Editing a nanobody against YxiS

The target is YxiS, from Bacillales: MDNKSVEELIIKKYQDGEKTMIRLFVEWCRNHQLDPHMVYHLAYPEQEKNSILIEILEEIDQQDPLKIPDHTLLEVLQYFGNDELAFVVVDLIEKKSRRS

The starting binder is a nanobody, numbered sequentially along its chain: QLQLQESGPGLVKPSETLSLTCTVSGGLIFGRLLVLGWIRQPPGKGLEWIGHIYHSGSTYYNPSLENRVTISVDTSKNQFSLKLSSVTAADTAVYYCARGYRRRRSRDGVLFDYRGQGTLVTVSS

Predicted structure:
């Protein structure tokens, strides 16, 4: 595999990364019985519903949820620059730990 | 799987510097929300916060210790460290490293989600 082919694979991975990130976020929300539209809106109240989020929800409605550790979601959100959503997720984790 | 492991000498002489390293495995020291910290528990007492360091490099230390404490990060080794100078017998404790996330508002504090198993450091002549 030459250097151009490796660069093309890396670029394609980053172009697909938003969908991967949103999928991890959706699965995490399912793990915690949270509505991903509501959580996403807390972070980005000025935005319309995210079309990638809608697409992913259509794809996984009939699948068993994957278990997504809190730290995994938070690392991925920060890697893709979604610190606002990461702050919301931290707050939700903290609220659950206070109740138990 | 994310793990934190403390390492360093278990015995330190009075007046010398206690030096510990925390190695993070199963995850990276990365992200603008990241906070890295040190906590200790003296024998028969509760947990005492030593200090923490933010992704920016800003440090916050327990006021009772702040002149003696240094926390630093080596991202290339996925490690962070504690140095506590001029130790006395009062510094004998189990030392834990910790990792977590800052909240949007600083007044809301820090959520530590992972802690090491701890290492006993005894200060003895």
């Amino acid at each position: 595999m030459d250097n151009k082919s490796v660069e093309e694979l890396i670029i394609k991975k980053y172009q697909d990364g938003e969908k991967t990130m949103i999928r991890l976020f959706v699965e995490w929300c399912r793990n915690h019985q949270l509505d991903p539209h509501m959580v996403y809106h807390l972070a980005y109240p000025e935005q319309e519903k995210n079309s990638i989020l809608i697409e992913i929800l259509e794809e996984i409605d009939q699948q068993d949820p994957l278990k997504i550790p809190d730290h995994t979601l938070l690392e991925v959100l920060q890697y893709f620059g979604n610190d606002e959503l990461a702050f919301v997720v931290v707050d939700l984790i903290e609220k659950k730990s206070r109740r138990s | 799987q994310l793990q934190l492991q403390e390492s360093g000498p278990g015995l330190v002489k009075p007046s010398e510097t206690l030096s510990l390293t925390c190695t993070v495995s199963g995850g990276l020291i990365f992200g603008r929300l990241l906070v890295l910290g040190w906590i200790r528990q003296p024998p028969g007492k509760g947990l005492e916060w030593i200090g923490h360091i933010y992704h920016s490099g800003s440090t916050y230390y327990n006021p009772s210790l702040e002149n003696r404490v240094t926390i630093s990060v080596d991202t290339s080794k996925n490690q962070f460290s504690l140095k506590l100078s001029s130790v006395t017998a009062a510094d004998t404790a189990v030392y834990y490293c910790a990792r977590g996330y800052r909240r949007r508002r600083s007044r809301d504090g820090v959520l530590f989600d992972y802690r090491g198993q701890g290492t006993l450091v005894t200060v003895s002549s």

All structures and binding outcomes here are computed predictions, and none comes from an assay.

1. The first candidate combines L33F in the binder's CDR1 loop with L111R in its CDR3, and it ranks far lower than the starting design, our initial baseline. Binder L33 sits against target Q78, D83, A86 and F87, while binder L111 lies against target V90, I93 and E94. With both replaced, the binder cannot be placed reliably. Extra bulk or new charge could be responsible, but this candidate cannot separate them.

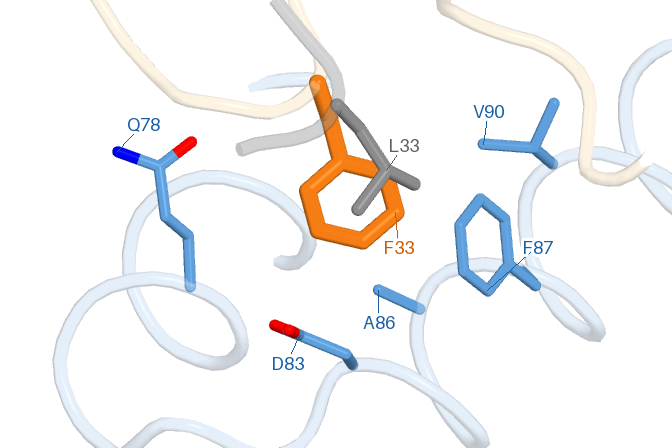
Binder edit L33F, with the old side chain in gray, the new one in orange, and target Q78, D83, A86, F87 and V90 in blue. In every panel, a dashed line is a polar contact in that particular model; the description keeps to bonds found in a majority of the models.

2. R104I, in CDR3, is predicted to be strongly deleterious. Binder R104 forms a salt bridge with target E84 and leans on target F87, whereas the isoleucine candidate has no dependable binding mode. Isoleucine offers a nonpolar surface but cannot pair with a carboxylate, so the lost charge and reach are plausible causes.

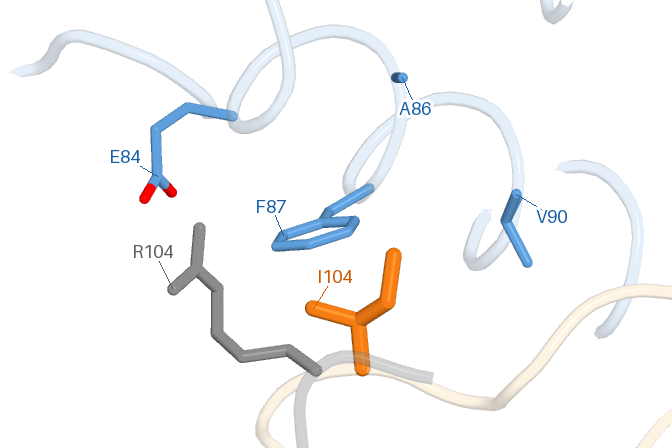
Binder edit R104I beside target E84, A86, F87 and V90.

3. With L33F alone, the binder is predicted to bind far more weakly. The leucine makes a backbone hydrogen bond to target Q78 and fits among target Q78, D83, A86 and F87. Phenylalanine leaves the complex uncertain even though it is also hydrophobic, which suggests that this spot has little room for a large, rigid ring.

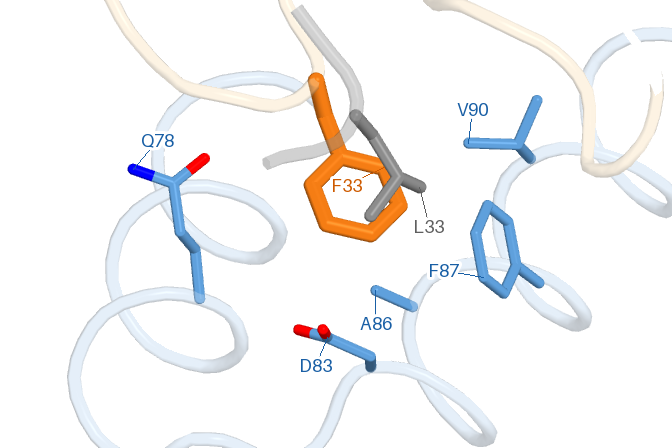
Binder edit L33F among target Q78, D83, A86, F87 and V90.

4. The next candidate carries D113Q in CDR3, and it ranks higher. Binder D113 only grazes target H71, but the glutamine rests against target D70 and hydrogen bonds to it. A neutral amide probably suits this acidic neighbour better than another negative charge does. Binder R32 also gains a hydrogen bond to the backbone of target Q78. D113Q joins the baseline.

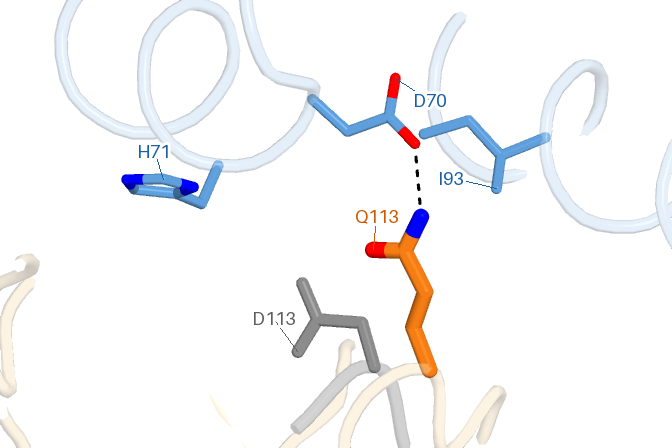
Binder edit D113Q with target D70, H71 and I93.

5. L28N, in CDR1, is predicted to be deleterious. The backbone hydrogen bond from this position to target E75 survives, and the asparagine adds close contact with that glutamate. However, binder F30 loses its packing against target Q78 and Y79, so the cost may come from a shift in the surrounding loop.

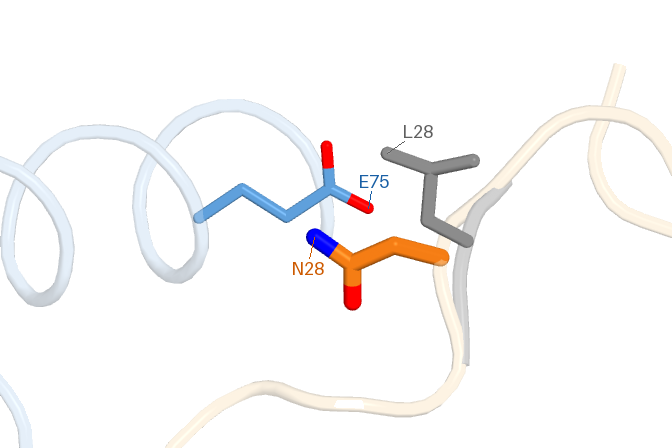
Binder edit L28N next to target E75.

6. Together, F30L in CDR1 and R103L in CDR3 rank lower than the baseline. The ring of binder F30 covers target E75, Q78 and Y79, where the smaller leucine finds no lasting contact. At binder position 103, leucine still touches target E94 but gives up arginine's salt bridge to target D91. Either loss could account for the result.

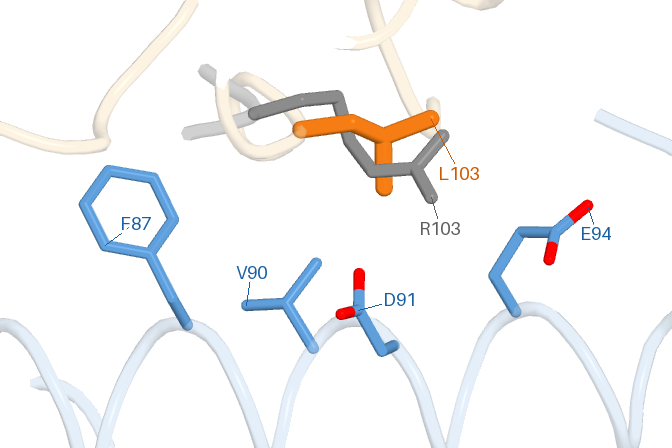
Binder edit R103L with target F87, V90, D91 and E94.

7. The candidate with R102L in CDR3 is predicted to bind much more weakly. Binder R102 lies against target F87, and after the edit no convincing arrangement of the two proteins emerges. Leucine could in principle touch a phenyl ring too, so that contact alone does not explain so large a drop.

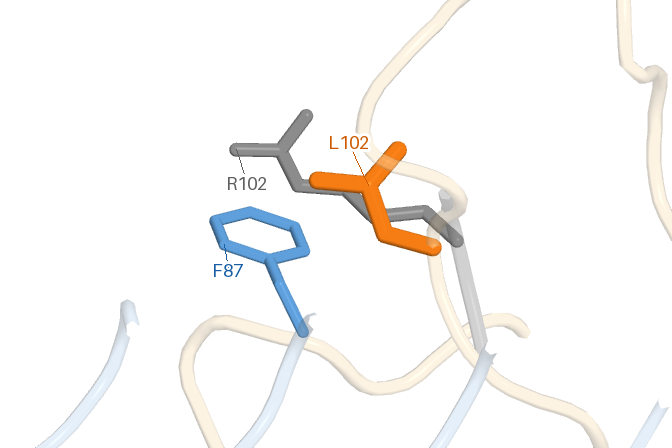
Binder edit R102L beside target F87.

8. Back in CDR1, L28Y ranks lower. Tyrosine keeps the backbone hydrogen bond to target E75, but binder F30 again parts from target Q78 and Y79. Since a small amide and a large aromatic have the same side effect, the leucine may help hold the loop in a shape that presents F30.

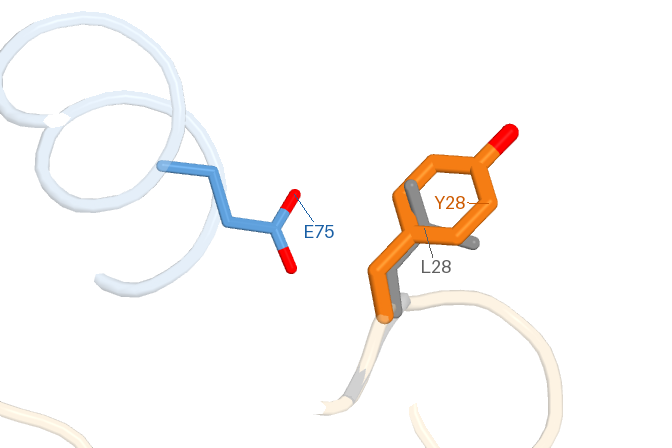
Binder edit L28Y next to target E75.

9. Y101R, in CDR3, is predicted to be highly deleterious. Binder Y101 rests on target L74 and V90, both nonpolar, and with arginine there the model gives no trustworthy placement. A flexible, charged side chain is probably a poor substitute for a ring on this hydrophobic patch, despite the many acids nearby.

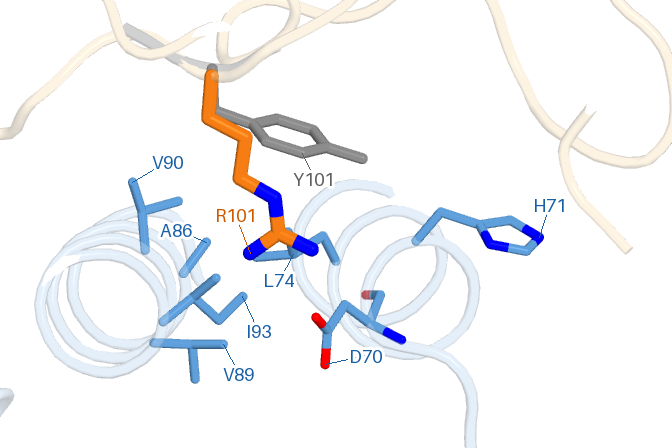
Binder edit Y101R, laid onto the earlier design's pose, with target residues including D70, H71, L74 and V90.

10. R99Q, also in CDR3, is predicted to be about neutral. Binder R99 forms a salt bridge with target E75, while the glutamine makes no consistent contact. Binder R32 also loses its hydrogen bond to the backbone of target Q78. The salt bridge apparently contributes little on balance, and the baseline stays as it is.

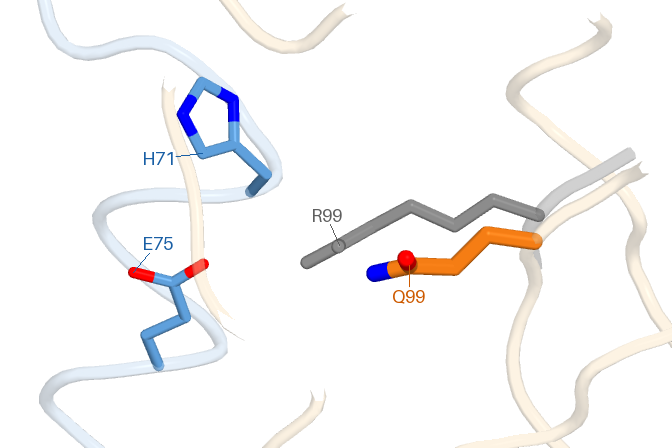
Binder edit R99Q with target H71 and E75.

11. With R99K and R103K, both in CDR3, the binder is predicted to bind more tightly. At binder position 99, the salt bridge to target E75 dwindles to a glancing touch. At binder position 103, the salt bridge moves from target D91 to target E94, with the lysine near the like charge of target R98. These contacts do not clearly explain the gain, and neither edit can take the credit alone. Both enter the baseline.

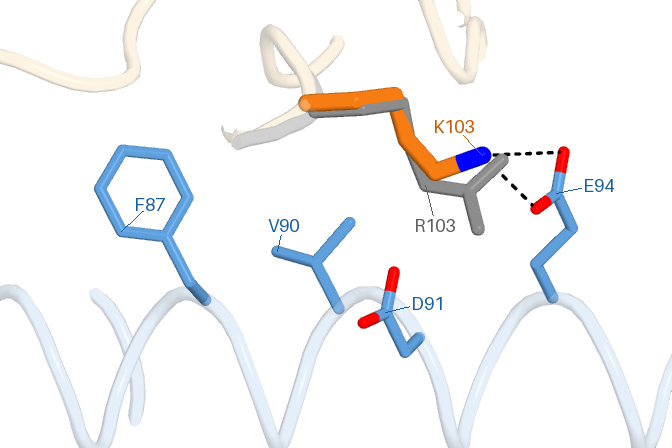
Binder edit R103K with target F87, V90, D91 and E94.

12. G31E, in CDR1, ranks lower than this new baseline. The glycine hardly reaches target Q78, whereas glutamate hydrogen bonds to it and presses against both it and target E75. Binder L28 gains contact with target E75 too. But the edit puts two negative charges close together, and binder F30 comes away from target E75, Q78 and Y79. Those costs seem to outweigh the additions.

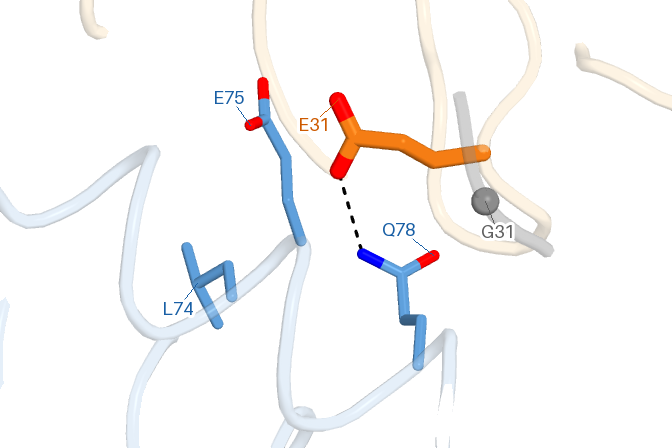
Binder edit G31E near target L74, E75 and Q78.

13. The candidate bearing L33R in CDR1 ranks far lower. Leucine's fit among target Q78, D83, A86 and F87 gives way to an uncertain complex, even though target D83 might seem a natural partner for arginine. Taken with the phenylalanine result, this points to a site that prefers a compact aliphatic side chain.

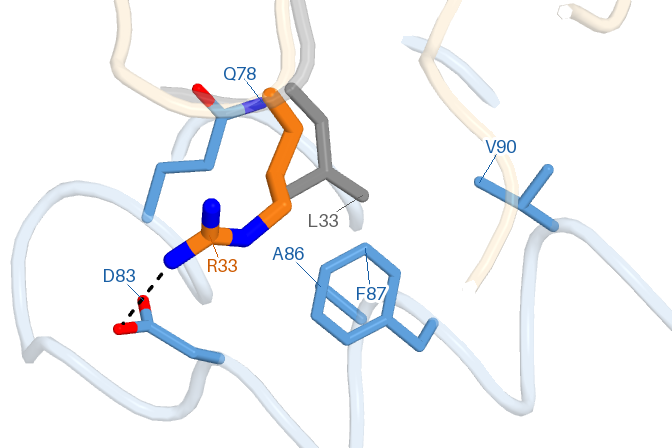
Binder edit L33R among target Q78, D83, A86, F87 and V90.

14. Y101W, in CDR3, is predicted to be beneficial. Tryptophan keeps tyrosine's contacts with target L74 and V90 and extends to target H71, so its broader ring probably covers this patch more fully. Elsewhere, binder L28 gains packing against target E75, while binder R32 loses its packing against target D83 and its hydrogen bond to the backbone of target Q78. Y101W is carried forward.

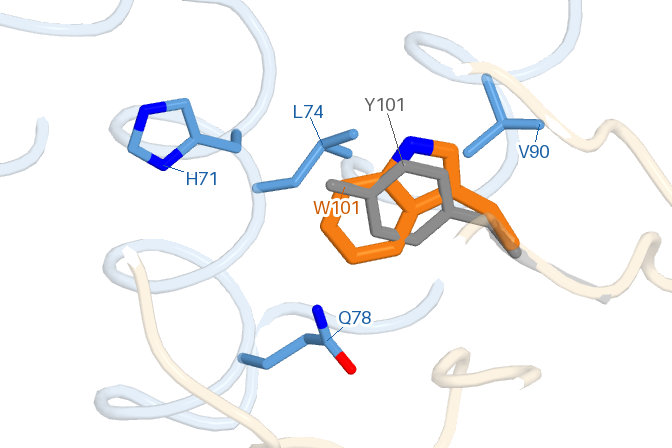
Binder edit Y101W with target H71, L74, Q78 and V90.

15. Pairing R104H with Q113H in CDR3 gives a candidate predicted to bind far more weakly. Binder H104 stays against target F87, but a hydrogen bond replaces the salt bridge to target E84. Binder H113 lacks glutamine's hydrogen bond to target D70 and only brushes target V90. Binder L28 and F30 also lose packing against target E75, as does binder L111 against target V90. Histidine may lack the reach or charge these sites prefer, though each edit's share is unknown.

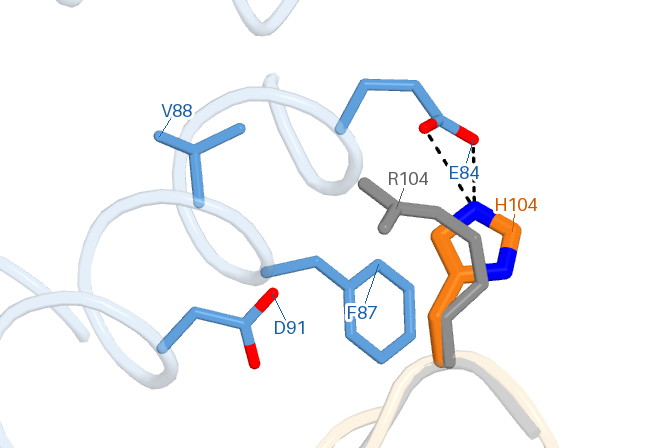
Binder edit R104H with target E84, F87, V88 and D91.

16. G31H, in CDR1, ranks much lower. Where glycine scarcely meets target Q78, histidine settles against target E75 and Q78. Binder R32 gains contact with target Q78, and binder Q113 with target D70. Yet binder L28 loses packing against target E75, and binder F30 against target E75 and Q78. As with glutamate, a side chain here appears to compete with F30 for the same surface.

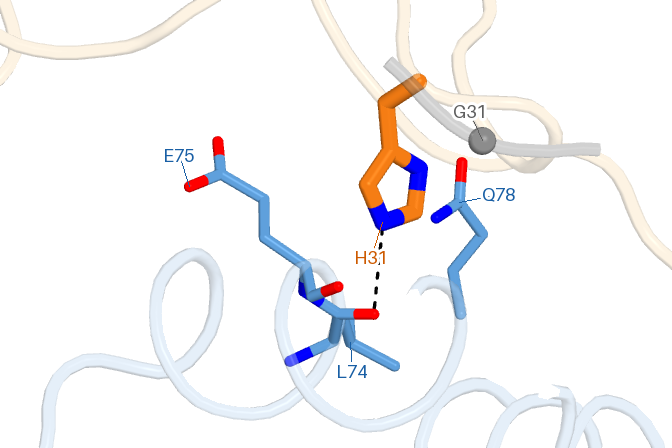
Binder edit G31H near target L74, E75 and Q78.

The best design overall is candidate 14, which carries R99K, Y101W, R103K and D113Q. It ranks far higher than the starting design, and its interface is predicted with confidence.

Its sequence is: QLQLQESGPGLVKPSETLSLTCTVSGGLIFGRLLVLGWIRQPPGKGLEWIGHIYHSGSTYYNPSLENRVTISVDTSKNQFSLKLSSVTAADTAVYYCAKGWRKRRSRDGVLFQYRGQGTLVTVSS

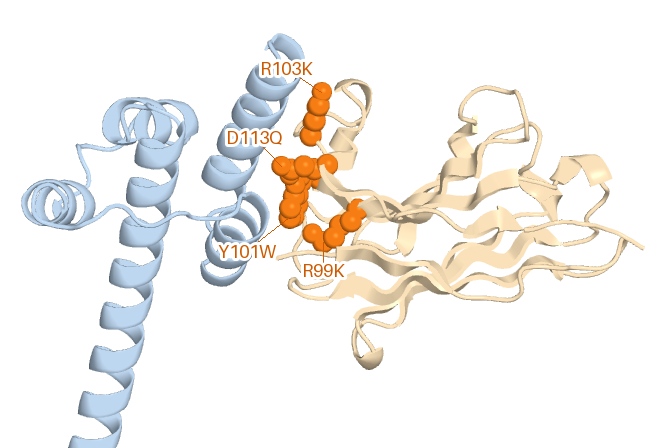
The whole final complex, with the target in pale blue, the binder in pale orange and the side chains that differ from the start as orange spheres.

So what does YxiS want from a binder? The predictions favor well-fitted nonpolar side chains at the heart of the interface. These are a broad aromatic at binder position 101 over target H71, L74 and V90, leucine at 33 against target A86 and F87, and phenylalanine at 30 against target E75, Q78 and Y79. Binder L28 and G31 seem to keep that phenylalanine in place. Binder L111 stays against target V90, I93 and E94, although it is never edited alone.

Around these contacts, the predictions favor polar and positive partners for an acidic surface: glutamine at binder position 113 for target D70, arginine at 104 for target E84 and F87, and arginine at 102, also beside target F87. Lysines at binder positions 99 and 103 are favored as a pair, though a salt bridge from 99 appears dispensable.

The predictions argue against arginine at binder positions 33 or 101, phenylalanine at 33, aliphatic replacements for the arginines at 102 and 104, and CDR1 edits that add local contacts while displacing binder F30.